Designing a minibinder against a DUF4440 domain-containing protein

The target is a DUF4440 domain-containing protein from unclassified Acidobacteriota.

Target sequence: MLTAKRAAVASTLLILGFITGLGARLPGQGKRDPTLEQLAREFAAAYTARDASKVAAFYADRAVVMPPDMPMVQGRENIEAYYLQGFAQSEGTLRLQPMESVIAGSSAYEAGTSSLVSVRGTGESAGKYVVVYERVRNEWKIVYDIFNNDPPVSR

Starting binder: MSKSFLRKLQDFNIIIIEENPEIDGDNKEVSLKLKEEKVIVDGKEKTKYIVTIKFEKGPIRIEAIQ

Co-folded model of the target and the binder:
Amino acid sequence: MLTAKRAAVASTLLILGFITGLGARLPGQGKRDPTLEQLAREFAAAYTARDASKVAAFYADRAVVMPPDMPMVQGRENIEAYYLQGFAQSEGTLRLQPMESVIAGSSAYEAGTSSLVSVRGTGESAGKYVVVYERVRNEWKIVYDIFNNDPPVSR
Amino acid sequence: MSKSFLRKLQDFNIIIIEENPEIDGDNKEVSLKLKEEKVIVDGKEKTKYIVTIKFEKGPIRIEAIQ
């Protein structure tokens, strides 16, 4: 019998995935919206799959992406090209950790941390992001996307 | 007072400024603006982005240096 499986729970970190209900305690501020959290998970999955078309579909037609150390990328078509080019030069699993969101009428923002864990066995990139959403035809679409990387993590 | 989200994020200085603690999910957005400014960081020219989401009860401002 194969009993060598440890149920070793490195997922103790997942218990901490209930990142303090800090924002959930304040009326209308710091609320986490399950829909926005689900969108972040879906975005991260599309990014990890390197599906530039699906990633671009999260953005509004006239959205703006503001990457570090380069000019802004304007419009869904250019954003798709931006991701397609980036995907040819990278690999790994994108993880997004929403920390705060605010929804007000047809607008919202979400701030959090990100990481890209390389499968080629070496690097982990960590960063921060803020995305601004607007509701378009009853769907949340990204209008502004600001992100950047932390300094390299010492190993 | 609602939680202040004034956090200085390392390296990119992403700062979220909520100037009206009564902002909640019932606020209506009045405007959404993006501005950019050139700044010098460690001798390099960088772009500071300023996103303002103006609600009826007051703005949220997001600043980032890229």
């Amino acid at each position: 019998m194969l009993t060598a499986k440890r149920a070793a729970v490195a997922s103790t970190l997942l218990i901490l995935g209930f990142i303090t209900g800090l924002g959930a305690r304040l009326p209308g501020q710091g609320k986490r919206d399950p829909t926005l959290e689900q969108l972040a998970r879906e975005f991260a999955a599309a990014y990890t799959a390197r599906d530039a078309s699906k990633v671009a579909a999260f953005y509004a037609d006239r959205a703006v992406v503001m990457p570090p150390d380069m000019p802004m990328v304007q419009g869904r078509e250019n954003i798709e090209a931006y991701y397609l080019q980036g995907f040819a030069q990278s690999e790994g699993t994108l993880r997004l950790q929403p920390m705060e969101s605010v929804i007000a009428g047809s607008s919202a923002y979400e701030a959090g941390t990100s990481s890209l864990v390389s499968v080629r066995g070496t690097g982990e990139s960590a960063g921060k992001y803020v995305v601004v959403y607007e509701r378009v035809r009853n769907e949340w679409k990204i209008v502004y996307d600001i992100f950047n990387n932390d300094p390299p993590v010492s190993r | 007072m609602s939680k202040s989200f004034l956090r200085k994020l390392q390296d990119f200085n992403i700062i979220i400024i909520e100037e009206n603690p009564e902002i909640d999910g019932d606020n209506k957005e009045v405007s959404l603006k993006l501005k950019e400014e050139k700044v010098i960081v460690d001798g390099k020219e960088k772009t500071k982005y300023i996103v303002t989401i103006k609600f009826e009860k007051g703005p949220i401002r997001i600043e980032a240096i890229q």

All structures and outcomes below are computed predictions, and none has been checked by experiment.

1. What does Arg7→Tyr + Ile14→Leu do to the starting binder? Predicted affinity is about level with that of the parent, meaning the best design so far, and neither mutation is kept. On the first helix, position 7 trades a salt bridge with the target's Glu100 for packing on Met99 and a hydrogen bond to the Gly112 backbone. Leu14 extends its contact from target Lys128 to Tyr129 and Val130, while binder Leu32 loses Val143. Gains and losses may cancel.

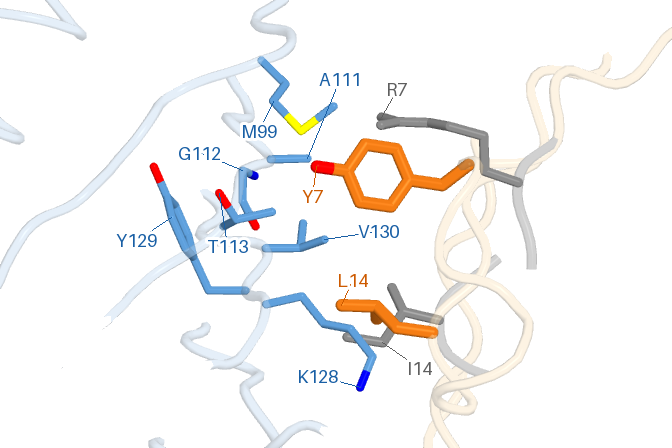
Arg7→Tyr and Ile14→Leu near target Met99, Gly112, Lys128 and Val130, with old side chains gray, new ones orange and target residues blue. These views use one predicted model apiece and draw its polar contacts as dashes; some don't hold up in repeat predictions, and the text doesn't count them.

2. How does Phe5→Val + Phe12→Val + Glu18→His + Lys33→Arg fare? It performs much like the parent in silico and is not adopted. The phenylalanines and lysine only graze the target, and Glu18 sits near the like-charged target Glu100, so there may be little to lose. The variant's pose is too uncertain to reveal new contacts.

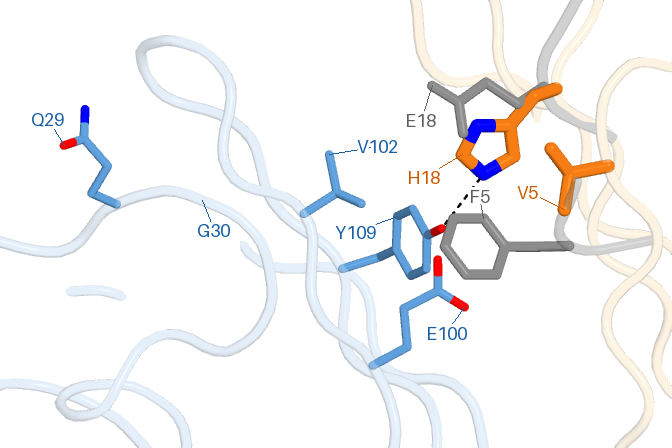
Glu18→His and Phe5→Val beside target Glu100, Val102 and Tyr109.

3. What follows from Phe12→Ile + Glu29→Ile? Predicted affinity falls, and the parent stays. Phe12 only brushes target Asn148 and Asp150, while the loop residue Glu29 hydrogen-bonds to target Ser107, which an isoleucine side chain cannot do. Without a reliable pose, the cause remains open.

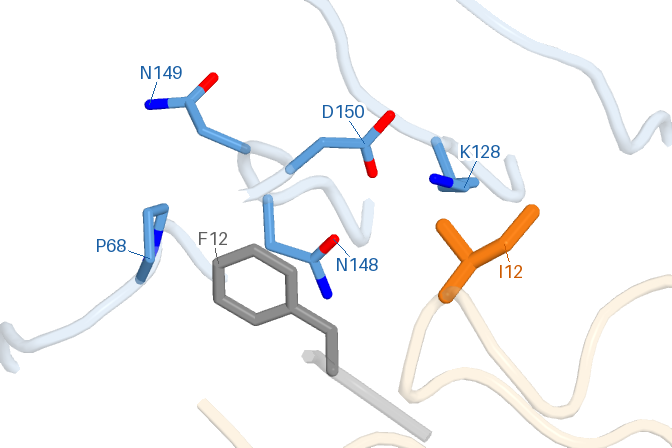
Phe12→Ile, overlaid on the parent's pose, near target Lys128, Asn148 and Asp150.

4. What about Asp24→Tyr + Pro59→Ser? This is a better predicted binder and becomes the parent. On the second helix, Asp24 has no stable contact, whereas Tyr24 lies against the target's Val102 and Ala104. Position 59 stays clear of the target. An aromatic ring covering a hydrophobic patch is the likely benefit, though the mutations are not tested separately.

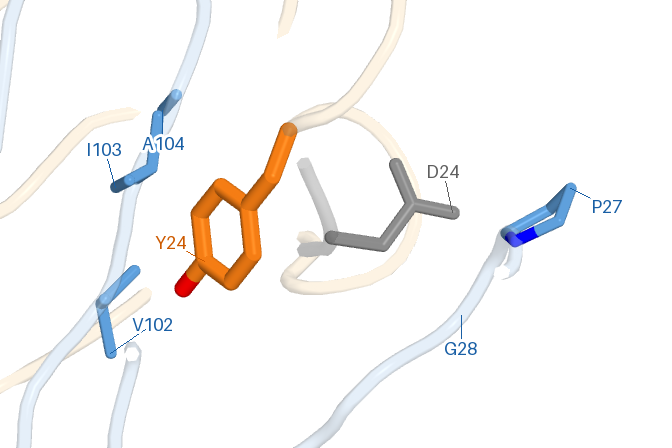
Asp24→Tyr beside target Val102, Ile103 and Ala104.

5. How does Lys8→Leu + Tyr49→Glu compare? It underperforms badly in silico and is discarded. Lys8 makes no lasting contact, but Tyr49, on the third strand, rests on target Met66 and Met72. A carboxylate is a poor partner for these nonpolar side chains, making Glu49 the likelier cause, although no dependable pose emerges.

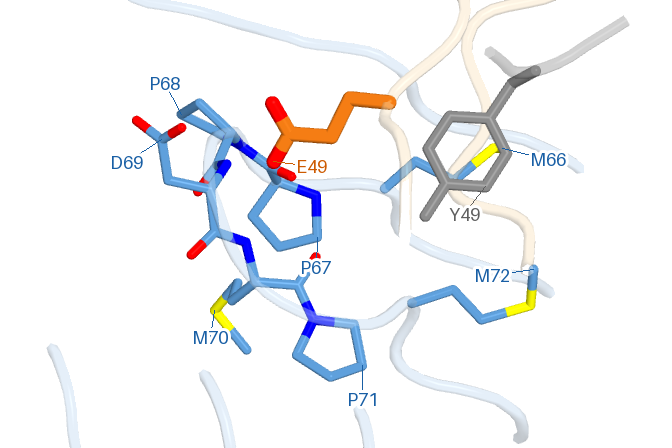
Tyr49→Glu, overlaid on the parent's pose, near target Met66 and Met72.

6. What happens with Leu34→Val + Lys46→Gln? The design is a poorer predicted binder, so the parent stands. Leu34, on the second strand, touches target Val64, Met66, Met72 and Tyr144, and Lys46 forms a salt bridge with target Asp69. Valine's shorter reach or glutamine's missing charge could each be costly; the variant's placement is uncertain.

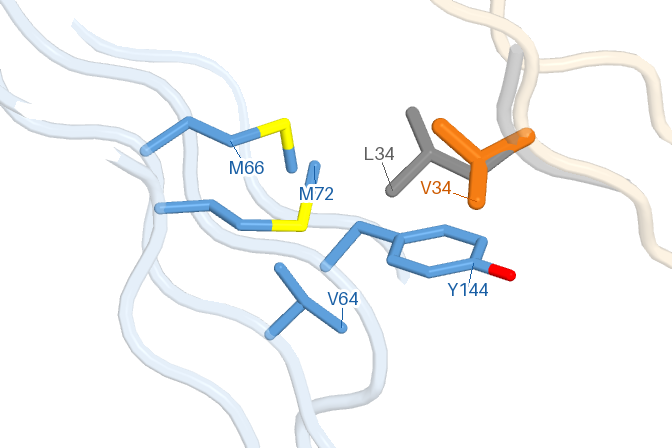
Leu34→Val, overlaid on the parent's pose, near target Val64, Met66, Met72 and Tyr144.

7. Where does Phe12→Ser + Lys33→Asp lead? Predicted affinity rises, and both mutations are carried forward. Ser12 touches target Lys128 as Phe12 does in the parent, and position 33 still only skims target Tyr144. The binder shifts, bringing its Val30 against Ser107 and its Ile53 against Val132, while its Glu29 loses both the Ser107 hydrogen bond and its proximity to the like-charged Glu134. The gain may come from this repositioning.

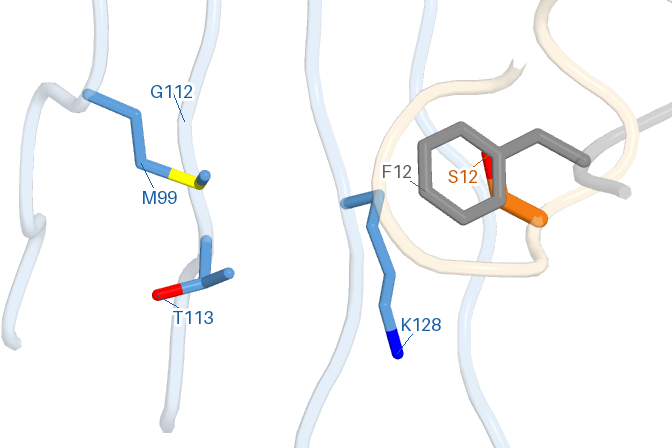
Phe12→Ser near target Met99, Thr113 and Lys128.

8. What is the effect of Gly25→Phe + Leu34→Met? Predicted affinity drops sharply, and the design is set aside. Met34 keeps target Met72 and Tyr144 but loses Val64 and Met66, suggesting that leucine's branched shape fits better. Phe25 finds no contact, though replacing glycine could disturb the second helix. As the pose moves, binder Phe55 also leaves target Ala104.

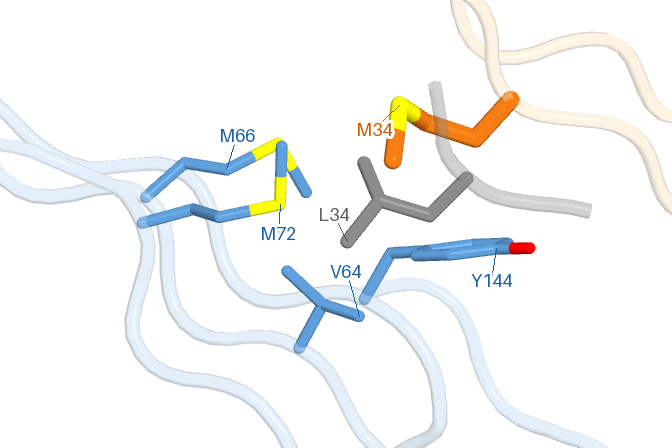
Leu34→Met among target Val64, Met66, Met72 and Tyr144.

9. How does the binder take Asn13→Ala + Ile62→Glu? It becomes a far poorer predicted binder, with no trustworthy pose, and the parent is retained. Alanine lacks the amide of the loop residue Asn13, which hydrogen-bonds to target Asn148. Ile62, on the fourth strand, sits against target Tyr109 and Val130, where burying a charge would probably be costly.

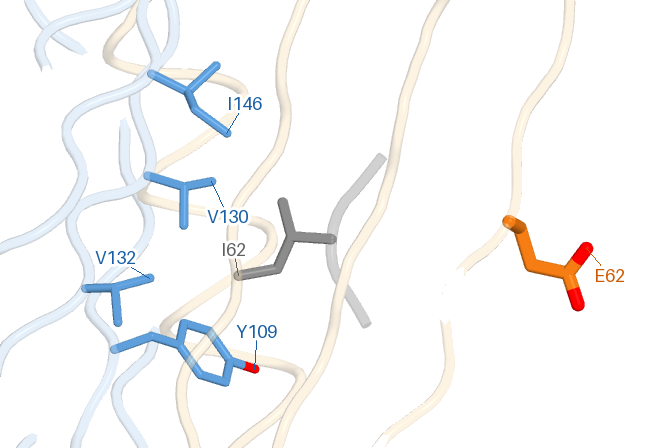
Ile62→Glu, overlaid on the parent's pose, near target Tyr109, Val130, Val132 and Ile146.

10. What comes of Asp33→Trp + Ile62→Tyr? The design underperforms by a wide margin in silico and is dropped. Asp33 hardly meets the target, so suspicion falls on position 62, where tyrosine may be too bulky for isoleucine's place against target Tyr109 and Val130. No reliable pose is available to confirm this.

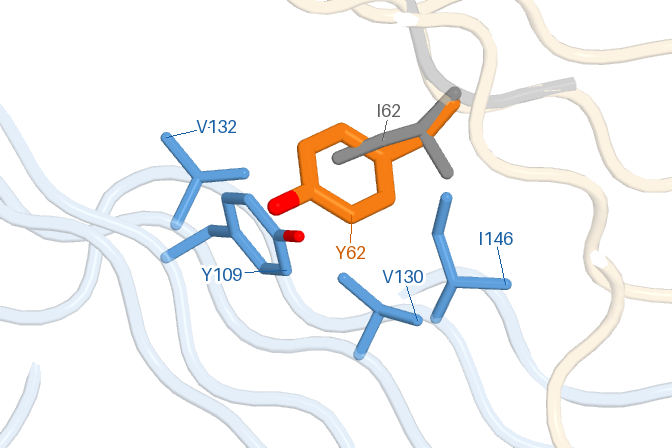
Ile62→Tyr, overlaid on the parent's pose, near target Tyr109, Val130, Val132 and Ile146.

11. What does Asn13→Ala + Tyr24→Gly + Phe55→Ser + Gln66→Asp do? Predicted affinity falls steeply, leaving the parent in place. The mutations remove both rings covering target Ala104 and the amide near target Asn148. They also replace the terminal Gln66, which hydrogen-bonds to the target's Asn148 and the backbone of its Met66, Asp69 and Phe147. With so many changes and an unresolved pose, no single cause can be named.

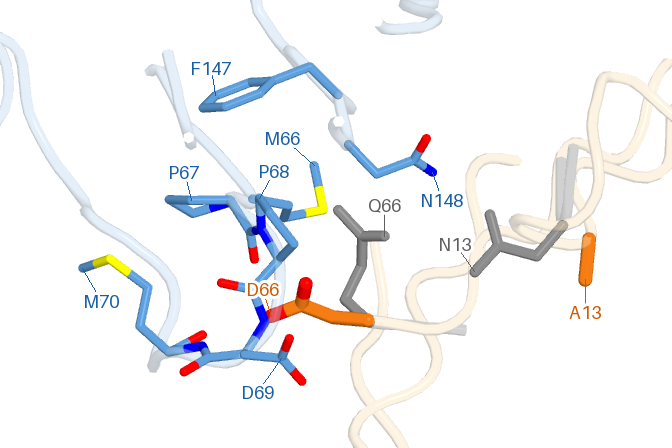
Gln66→Asp and Asn13→Ala, overlaid on the parent's pose, near target Met66, Asp69, Phe147 and Asn148.

12. And Ile16→Phe + Gln66→Arg? This is a much poorer predicted binder and is not kept. Ile16, on the first strand, rests on target Tyr109, where a ring may crowd the interface. Arginine is longer than glutamine and charged, so it may fit the terminal hydrogen-bond network less well. Both are inferences, as the pose is uncertain.

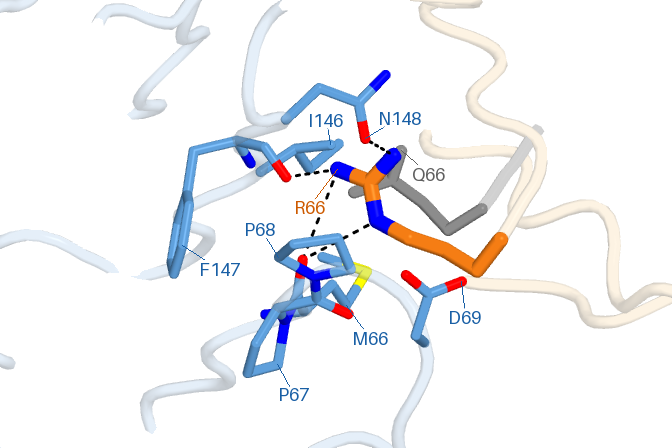
Gln66→Arg near target Met66, Pro68, Phe147 and Asn148.

13. How does Glu36→Leu + Ile62→Ala perform? It heavily underperforms the parent in silico and is rejected. Leu36 settles on target Met72, which Glu36 only grazes, but Ala62 keeps target Val130 and loses Tyr109. The binder shifts, and its Leu34 loses target Met66. Together with the glutamate and tyrosine variants, this suggests that position 62 needs a medium-sized hydrophobic side chain.

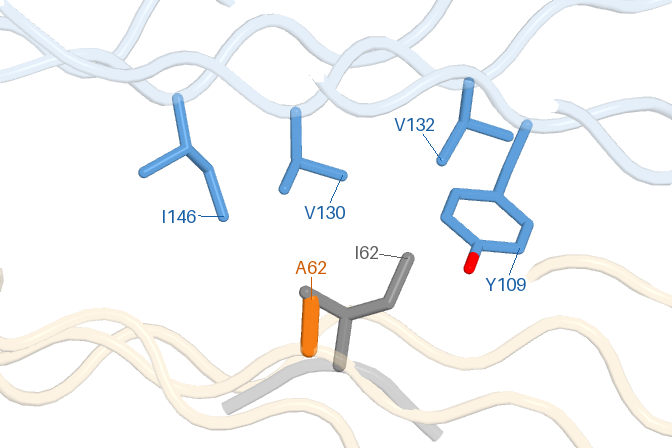
Ile62→Ala near target Tyr109, Val130, Val132 and Ile146.

14. What results from Lys8→Ser + Ile14→Leu + Ile23→Leu + Asp26→Asn? The design outperforms the parent in silico and replaces it. The mutated residues add little directly: Ser8 brushes target Lys128, Leu14 keeps Lys128 but loses Val130, and positions 23 and 26 make no stable contact. In the shifted pose, binder Phe5 lies on target Met99, Glu100 and Ala111, while binder Arg7 loses its salt bridge. Reseating the first helix may explain the gain.

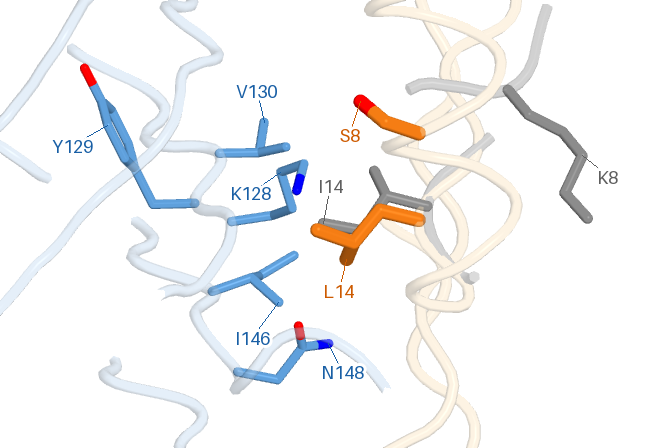
Ile14→Leu and Lys8→Ser near target Lys128, Val130 and Ile146.

15. What happens with Glu36→Gln + Gln66→Arg? Predicted affinity falls markedly, and the parent remains. Gln36 rests on target Met72, and Arg66 preserves hydrogen bonds to the target's Met66, Phe147 and Asn148. However, the backbone bond to target Asp69 disappears, as does that residue's salt bridge with binder Lys46, and binder Ala64 leaves target Ile146. Arginine may be displacing this end of the binder.

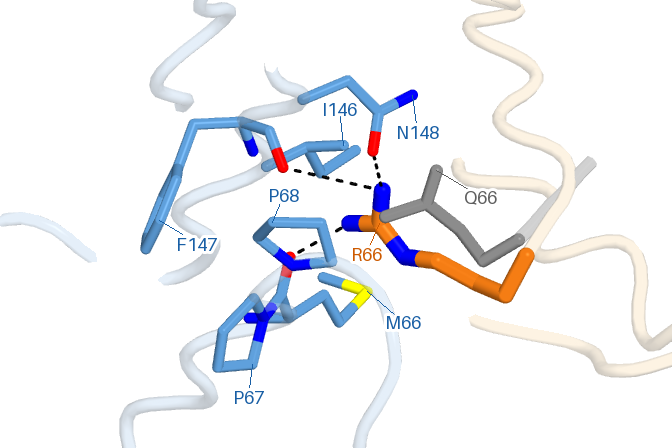
Gln66→Arg, with the parent overlaid on the new pose, near target Met66, Pro68, Phe147 and Asn148.

16. How does Ala64→Tyr + Gln66→Met fare? It is a poorer predicted binder and is not carried forward. Ala64 touches only target Ile146, whereas Tyr64 spreads over Lys128 to Val130 and Ile146 to Asn148, adding hydrogen bonds to the backbone. But the binder's new methionine loses glutamine's bonds to target Met66, Asp69 and Phe147, and binder Leu9 and Leu14 leave Lys128. The extra packing apparently cannot compensate.

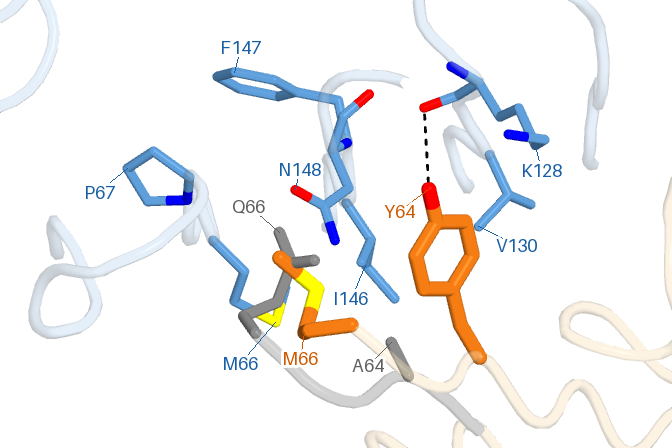
Gln66→Met and Ala64→Tyr near target Met66, Lys128, Val130, Phe147 and Asn148.

17. What does Ser4→Glu + Leu14→Ile do? Predicted affinity rises, and the design becomes the parent. Position 4 has no stable contact before or after. The restored Ile14 trades leucine's packing on target Lys128 for light touches on Lys128, Val130, Ile146 and Asn148, and binder Phe5 loses target Glu100. These contacts do not explain the gain.

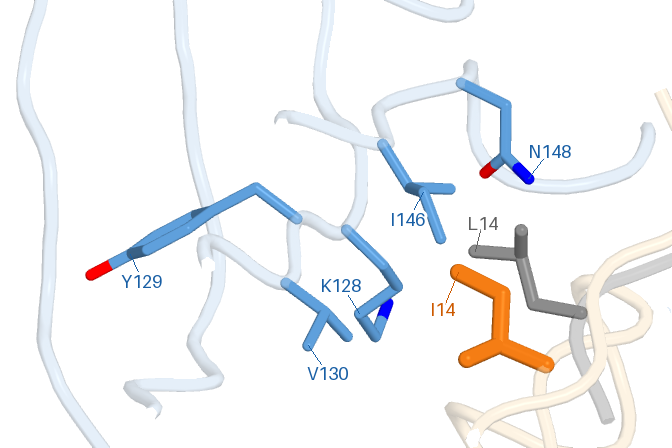
Leu14→Ile near target Lys128, Val130, Ile146 and Asn148.

Design 17 is the best overall, a far better predicted binder than the start, with a confidently modelled interface. It carries Ser4→Glu + Lys8→Ser + Phe12→Ser + Ile23→Leu + Asp24→Tyr + Asp26→Asn + Lys33→Asp + Pro59→Ser.

Final binder: MSKEFLRSLQDSNIIIIEENPELYGNNKEVSLDLKEEKVIVDGKEKTKYIVTIKFEKGSIRIEAIQ

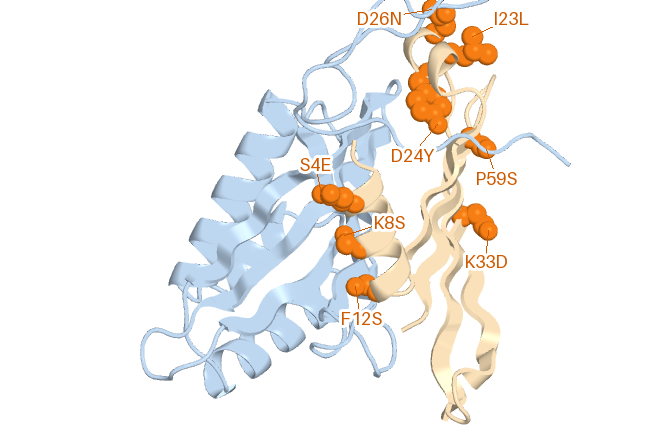
The final complex, with the target pale blue, the binder pale orange and side chains that differ from the start as orange spheres.

The predictions favor a binder that covers the target's strands with well-fitted hydrophobic side chains. Binder Leu34 and Tyr49 cover target Met66 and Met72, Leu32 and Val51 meet Tyr144, and isoleucines 16, 53, 60 and 62 line Tyr109, Val130 and Val132. Aromatic rings suit the edges, with binder Tyr24 and Phe55 at target Ala104 and binder Phe5 at target Met99 and Ala111. Polar anchors complete the interface: a positive charge at binder position 46 for target Asp69, and glutamine at 66 for target Asn148 and the nearby backbone.

Since mutations always come in combination, the cautions are inferences. The predictions argue against acidic residues at binder positions 49 and 62, against shrinking or enlarging Ile62, against reshaping Leu34, and against replacing Gln66, even alongside a mutation that adds packing.